Interface edits in a minibinder against a winged helix-turn-helix regulator

The target, from a winged helix-turn-helix transcriptional regulator of an Acidobacteriota bacterium, is: MTLTRLARAVQTHKAIAHPVRLRMLLMLRESPLCGCQIGAVVKLAASTISEHLSELKKAGLVVEKKEGRWVEYSLVDDTATETLLAAISPGFERDATVRADAILVKALKRVPLEELCSVDLDLTQLERPAVATALERAERLLTER

The starting 63-residue minibinder is: DDDEELLLFYYVFLAESGLPEVARRMSERRATAEQAREVFSHAEDGDREAAERALREQGFPLN

Predicted structure:
Amino acid sequence: MTLTRLARAVQTHKAIAHPVRLRMLLMLRESPLCGCQIGAVVKLAASTISEHLSELKKAGLVVEKKEGRWVEYSLVDDTATETLLAAISPGFERDATVRADAILVKALKRVPLEELCSVDLDLTQLERPAVATALERAERLLTER
Amino acid sequence: DDDEELLLFYYVFLAESGLPEVARRMSERRATAEQAREVFSHAEDGDREAAERALREQGFPLN
């Protein structure tokens, strides 16, 4: 039996209508990311990140791939996922949290994973000026709300 | 905010119901929940042309 359009929309909405999961989808739209990169941006423990990513995988929106000792996450590469995110992302591009996430993702992509994943969510331990600047910019965006 | 979650649902429905460009345009132009609800109601009734017309009349043409 095929789900109705409304029922399917409800199911998709349930998977993405969570602040952390929506942020993850929007970050992954920019680039595939490893769990520690995602965790560092949203400031959540690895187990919580894994639970959210599992929900997105069950919904068919995210896939994982083992890259050495780390797991890399990316959006499912199909038209439906691309169409959905293209339709919803413009409404969030000025959101302070989404903008702060993007700033941090950009800075963290320049950090080798072995170095980043060793600091356990404390990005100040990286001693990298670009990361410190990104953290300050992100914090400023968020505190203006 | 409350309107952002409601808008997200409307955009999901439109995108999955074959009207992704309508959802994209409303998202780009930051349609209000009331504007999006009007477009959503036509899409829910299956009237694609009425949904597109409502979008144009609100100032959100697809092009």

The site is mostly helical and joins two stretches of the target, T2 to A17 and T83 to R94, mixing small and aliphatic side chains with a histidine and several arginines. All structures and binding effects are computed, and none is measured. The starting design, which cannot be placed reliably on the target, is the first parent, meaning the best design so far.

With E to K at position 4, S to N at position 27 and E to F at position 28, binding is expected to decrease. These edits reverse a charge in binder helix 1 and add bulk to helix 2, but without a dependable pose, contacts cannot explain the loss.

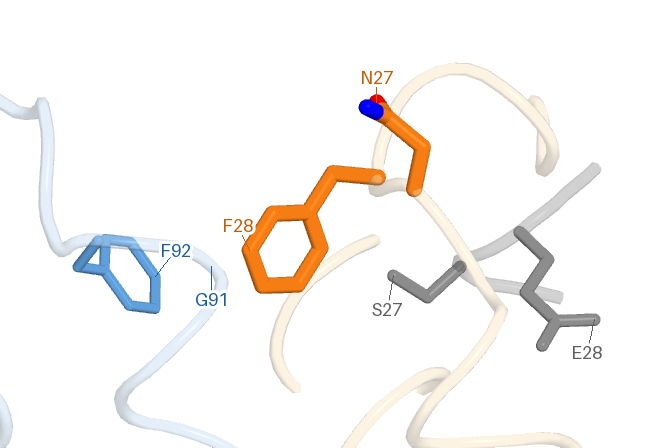
Binder edits S to N at position 27 and E to F at position 28 appear with the old binder laid onto the new pose, old side chains gray, new ones orange, and target G91 and F92 blue. In every panel, a dashed line is a polar contact in that particular model; some don't hold up in repeat predictions, and the text doesn't count them.

Changing L to M at position 8 lowers predicted affinity. A branched side chain in helix 1 becomes longer and more flexible, though neither design docks clearly enough to show why this matters.

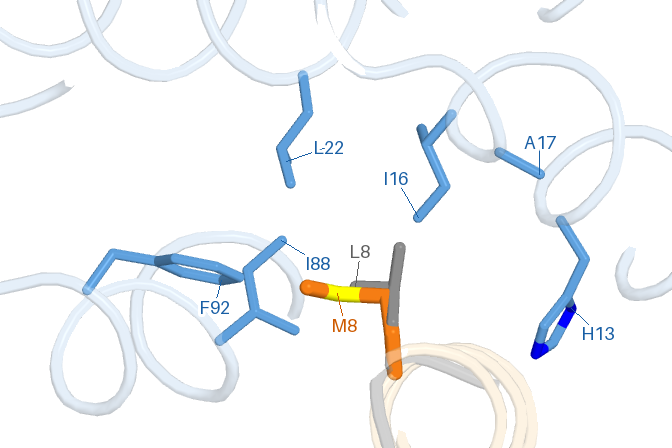
Binder L to M at position 8 is shown with target H13, I16, A17 and I88.

When L to M at position 8 is tried with A to E at position 15 and E to S at position 16, modelled binding drops. An acidic group shifts one place along helix 1, and the pose remains unresolved, leaving no contacts to interpret.

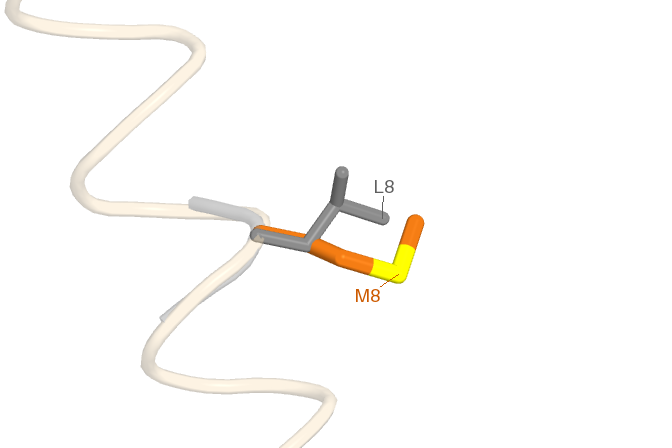
Binder L to M at position 8 is shown with the old binder laid onto the new pose and no target residue within drawing range.

The predicted effect of R to L at position 24 is favorable. A defined pose emerges, with the new leucine in helix 2 resting against target T83, A86 and A87, a patch that plausibly suits its nonpolar surface. This mutant becomes the parent.

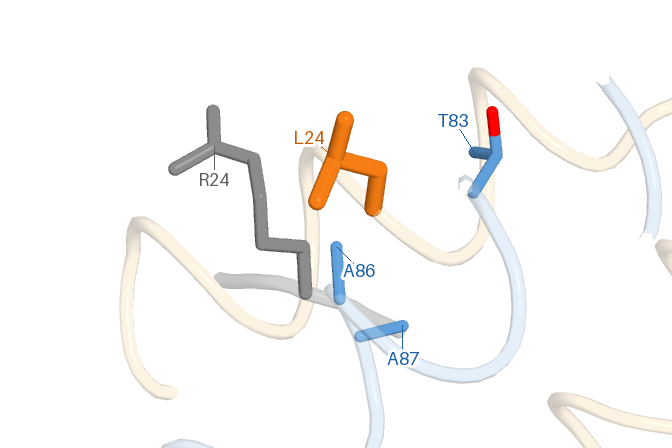
Binder R to L at position 24 is shown with target T83, A86 and A87.

With E to A at position 21, the binder is predicted to bind far worse. The glutamate only grazes target T83, yet the mutant loses its defined pose. So slight a contact does not explain so large a loss.

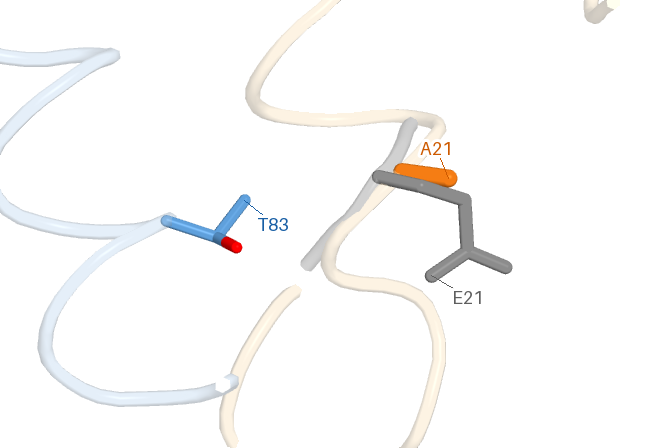
Binder E to A at position 21 is laid onto the parent's pose beside target T83.

Relative to the parent, E to H at position 5, F to L at position 9 and E to Q at position 16 make the computed interaction much weaker. In the parent, binder E5 hydrogen-bonds to target H13 and binder F9 lies against it, while binder E16 forms a salt bridge with target R8 and a hydrogen bond with T12. The mutant has no reliable placement, perhaps because two partners of the histidine change together.

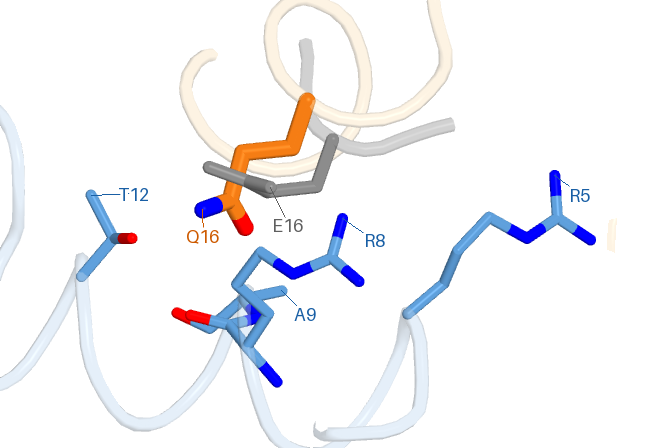
Binder E to Q at position 16 is laid onto the parent's pose with target R5, R8, A9 and T12.

Once E to D at position 5, E to Q at position 16 and P to G at position 20 are introduced, binding is expected to increase. The shorter binder D5 keeps the hydrogen bond to target H13 and adds one involving the backbone. Binder Q16 gives up the salt bridge but still touches target R8, bonds to T12 and gains a bond to the A9 backbone. Binder G20 merely brushes target T83, where proline met both A80 and T83.

Elsewhere, binder F9, F13 and A15 gain contacts with target V10, R5 and A80, respectively, while binder V12 leaves target H13 and binder L24 leaves target T83. Helix 1 may be better seated, though no single edit can be credited. All three are carried forward.

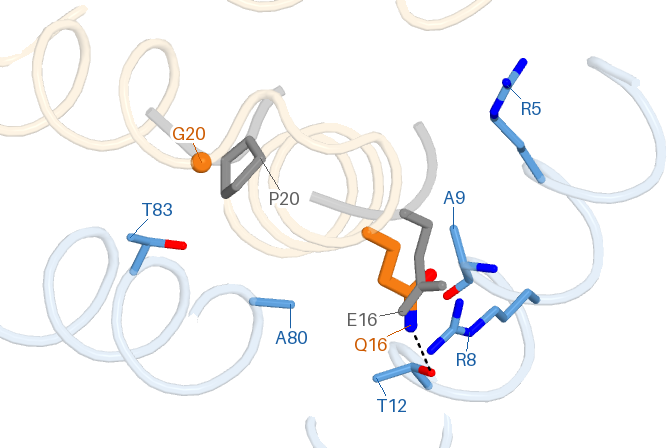
Binder E to Q at position 16 and P to G at position 20 are shown with target R5, R8, A9, T12, A80 and T83.

Changing F to I at position 13 lowers predicted affinity. The ring spans target R5, L6 and A9, whereas isoleucine meets only target M1, which binder F40 also picks up. The smaller, branched side chain probably covers this surface less well.

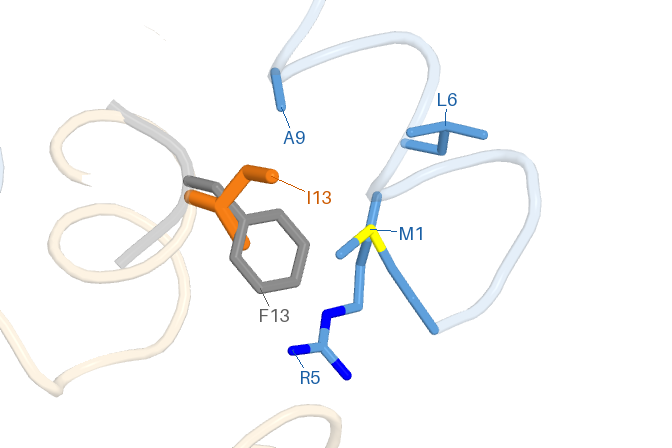
Binder F to I at position 13 is shown with target M1, R5, L6 and A9.

When A to K at position 23 is tried, modelled binding drops sharply. Alanine lies just within reach of target A87, and lysine leaves the pose uncertain, suggesting little room for a long, charged side chain.

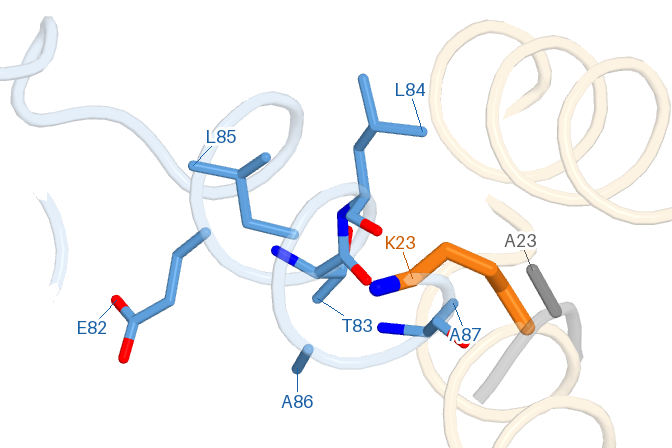
Binder A to K at position 23 is laid onto the parent's pose with target E82 through A87.

The predicted effect of L to V at position 8, F to L at position 13 and L to R at position 24 is strongly unfavorable. In the parent, binder L8 nestles among target H13, I16, A17 and I88, binder F13 covers target R5, L6 and A9, and binder L24 touches target A86. Shrinking two broadly engaged hydrophobic residues may be why the mutant no longer docks convincingly.

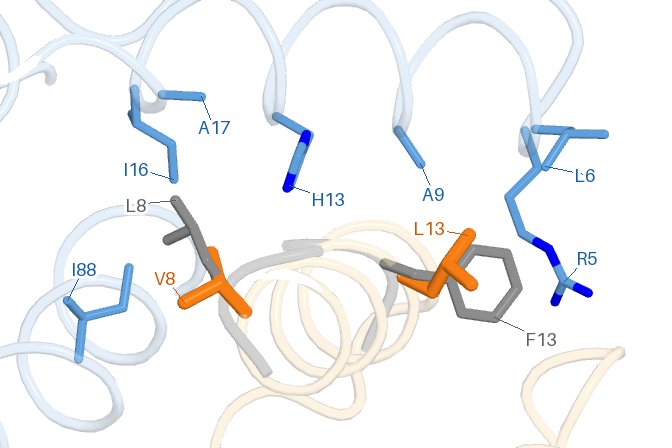
Binder L to V at position 8 and F to L at position 13 are shown with target R5, L6, A9, H13, I16, A17 and I88.

With A to M at position 23, the binder is expected to bind far worse. The marginal contact with target A87 again gives way to an uncertain pose. Because neutral methionine fares like lysine, size is a likelier cause than charge.

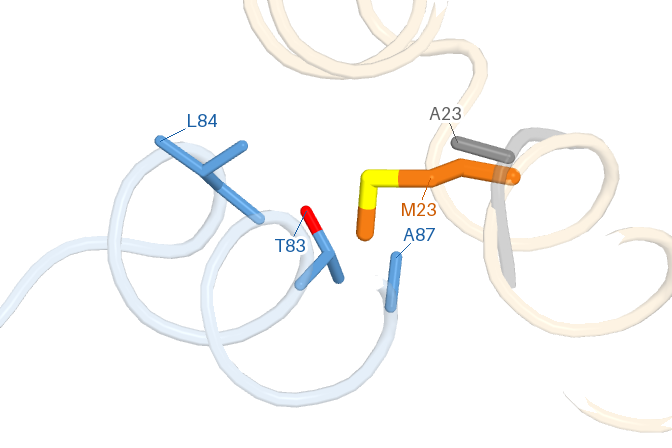
Binder A to M at position 23 is laid onto the parent's pose with target T83, L84 and A87.

Relative to the parent, F to M at position 40 makes the predicted interaction weaker. The ring in helix 3 lightly touches target L6, while methionine holds no consistent contact, perhaps because it is more flexible.

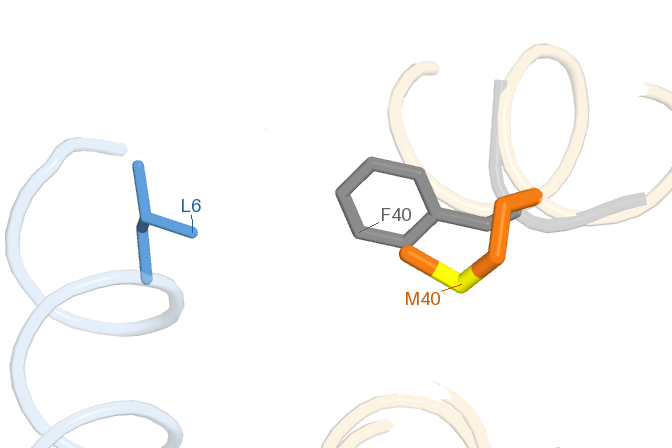
Binder F to M at position 40 is shown with target L6.

Once E to L at position 44 is introduced, binding is expected to decrease greatly. Glutamate only skims target R5, but leucine leaves no dependable pose. An acidic group may suit the arginine's surroundings, although the contact alone does not account for the effect.

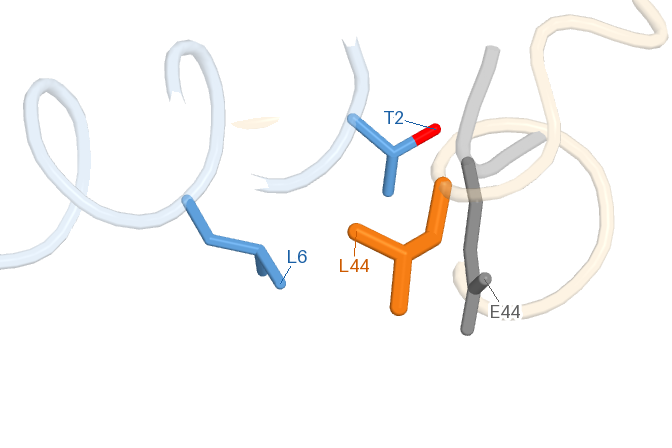
Binder E to L at position 44 is laid onto the parent's pose with target T2 and L6.

Together, D to E at position 5, V to L at position 12 and Q to E at position 16 lower predicted affinity steeply. The parent's hydrogen bonds to target A9, T12 and H13 can no longer be assigned, nor can the fit of binder V12 among target A9, T12 and L84. An earlier parent docks with both glutamates, so crowding by leucine is plausible, though not isolated.

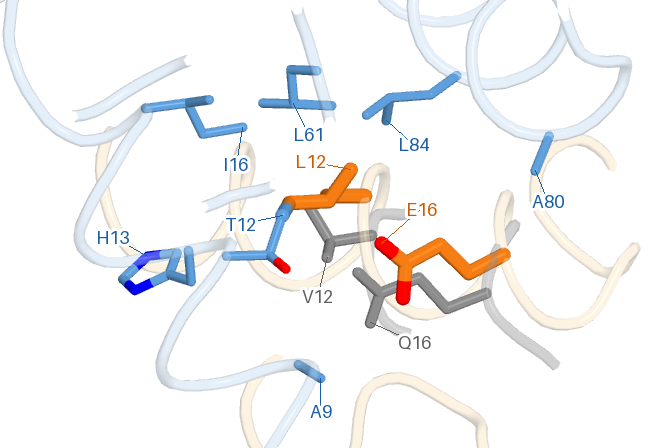
Binder V to L at position 12 and Q to E at position 16 are shown with target A9, T12, H13 and L84.

When F to L at position 9 is tried alone, modelled binding falls markedly. Phenylalanine lies across target A9, V10 and H13, and with leucine the placement becomes unreliable. The flat ring apparently offers something beyond hydrophobicity.

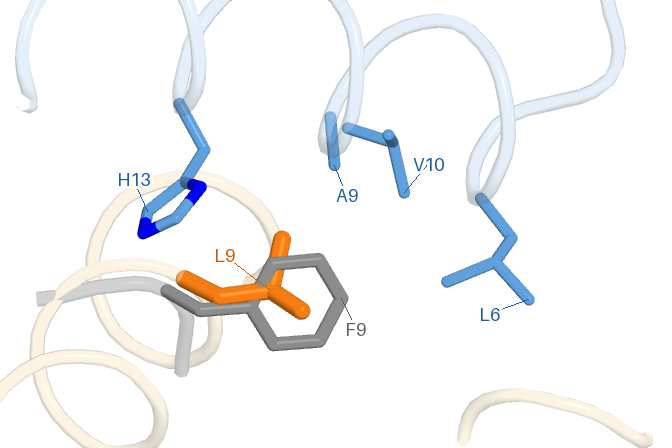
Binder F to L at position 9 is shown with target L6, A9, V10 and H13.

The computed effect of V to M at position 12, A to M at position 23 and E to M at position 44 is highly unfavorable. The defined pose is lost, and with it the valine's packing against target A9, T12 and L84 and the faint contacts with target A87 and R5. The edit at position 23 causes a large loss alone, so the other two cannot be judged.

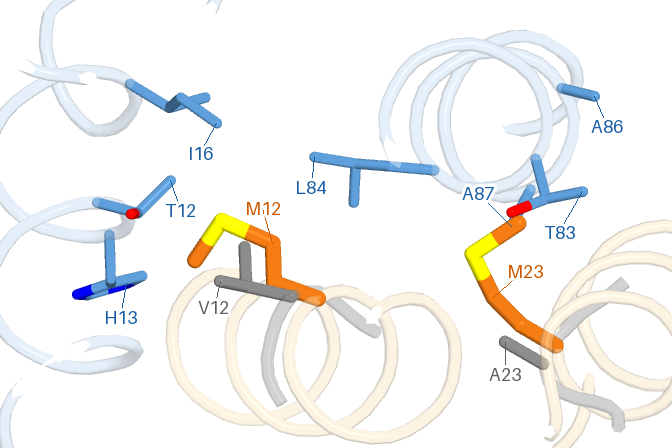
Binder V to M at position 12 and A to M at position 23 are laid onto the parent's pose with target T12, H13, L84 and A87.

With L to R at position 24, the binder is predicted to bind better. Arginine touches target A86, as leucine does. Binder S27 trades packing against target A87 for P90 and a hydrogen bond to the G91 backbone, binder A15 shifts from target A80 to T83, and binder Y11 leaves target A87. This resettling may explain the gain, and the edit is kept. Since the opposite edit helps the starting design, the preference here appears to depend on the residues at positions 5, 16 and 20.

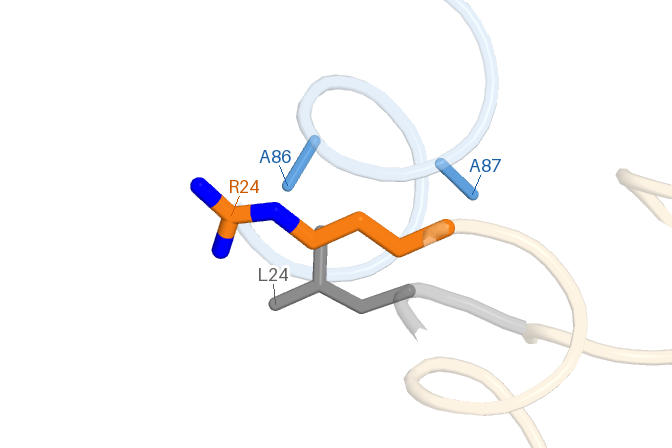
Binder L to R at position 24 is shown with target A86 and A87.

This mutant is the best design overall: DDDEDLLLFYYVFLAQSGLGEVARRMSERRATAEQAREVFSHAEDGDREAAERALREQGFPLN

It differs from the start only by E to D at position 5, E to Q at position 16 and P to G at position 20, yet has a confidently modelled interface and far better predicted binding.

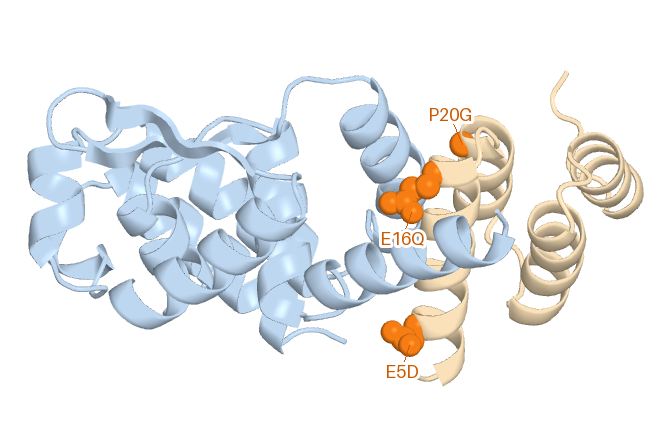
The final complex is shown with the target pale blue, the binder pale orange, and side chains that differ from the start as orange spheres.

The predictions favor a binder whose first helix carries the interface, with leucine at position 8 against target I16 and I88, compact valine at position 12 beside target L84, and aromatic rings at positions 9 and 13 along the target's R5 to H13 stretch. Hydrogen bonds flank this core, from binder D5 to target H13 and from binder Q16 to target A9 and T12, a pair favored in combination with glycine at position 20. Binder R24 and S27 extend the interface across target A86 to G91, while binder F40 and E44 meet the target's N-terminal residues.

The predictions disfavor replacing the binder's rings at positions 9, 13 or 40 with aliphatic side chains, putting a long side chain at position 23, or exchanging the glutamates at positions 21 and 44 for nonpolar residues. At position 24, the choice between leucine and arginine depends on the surrounding design.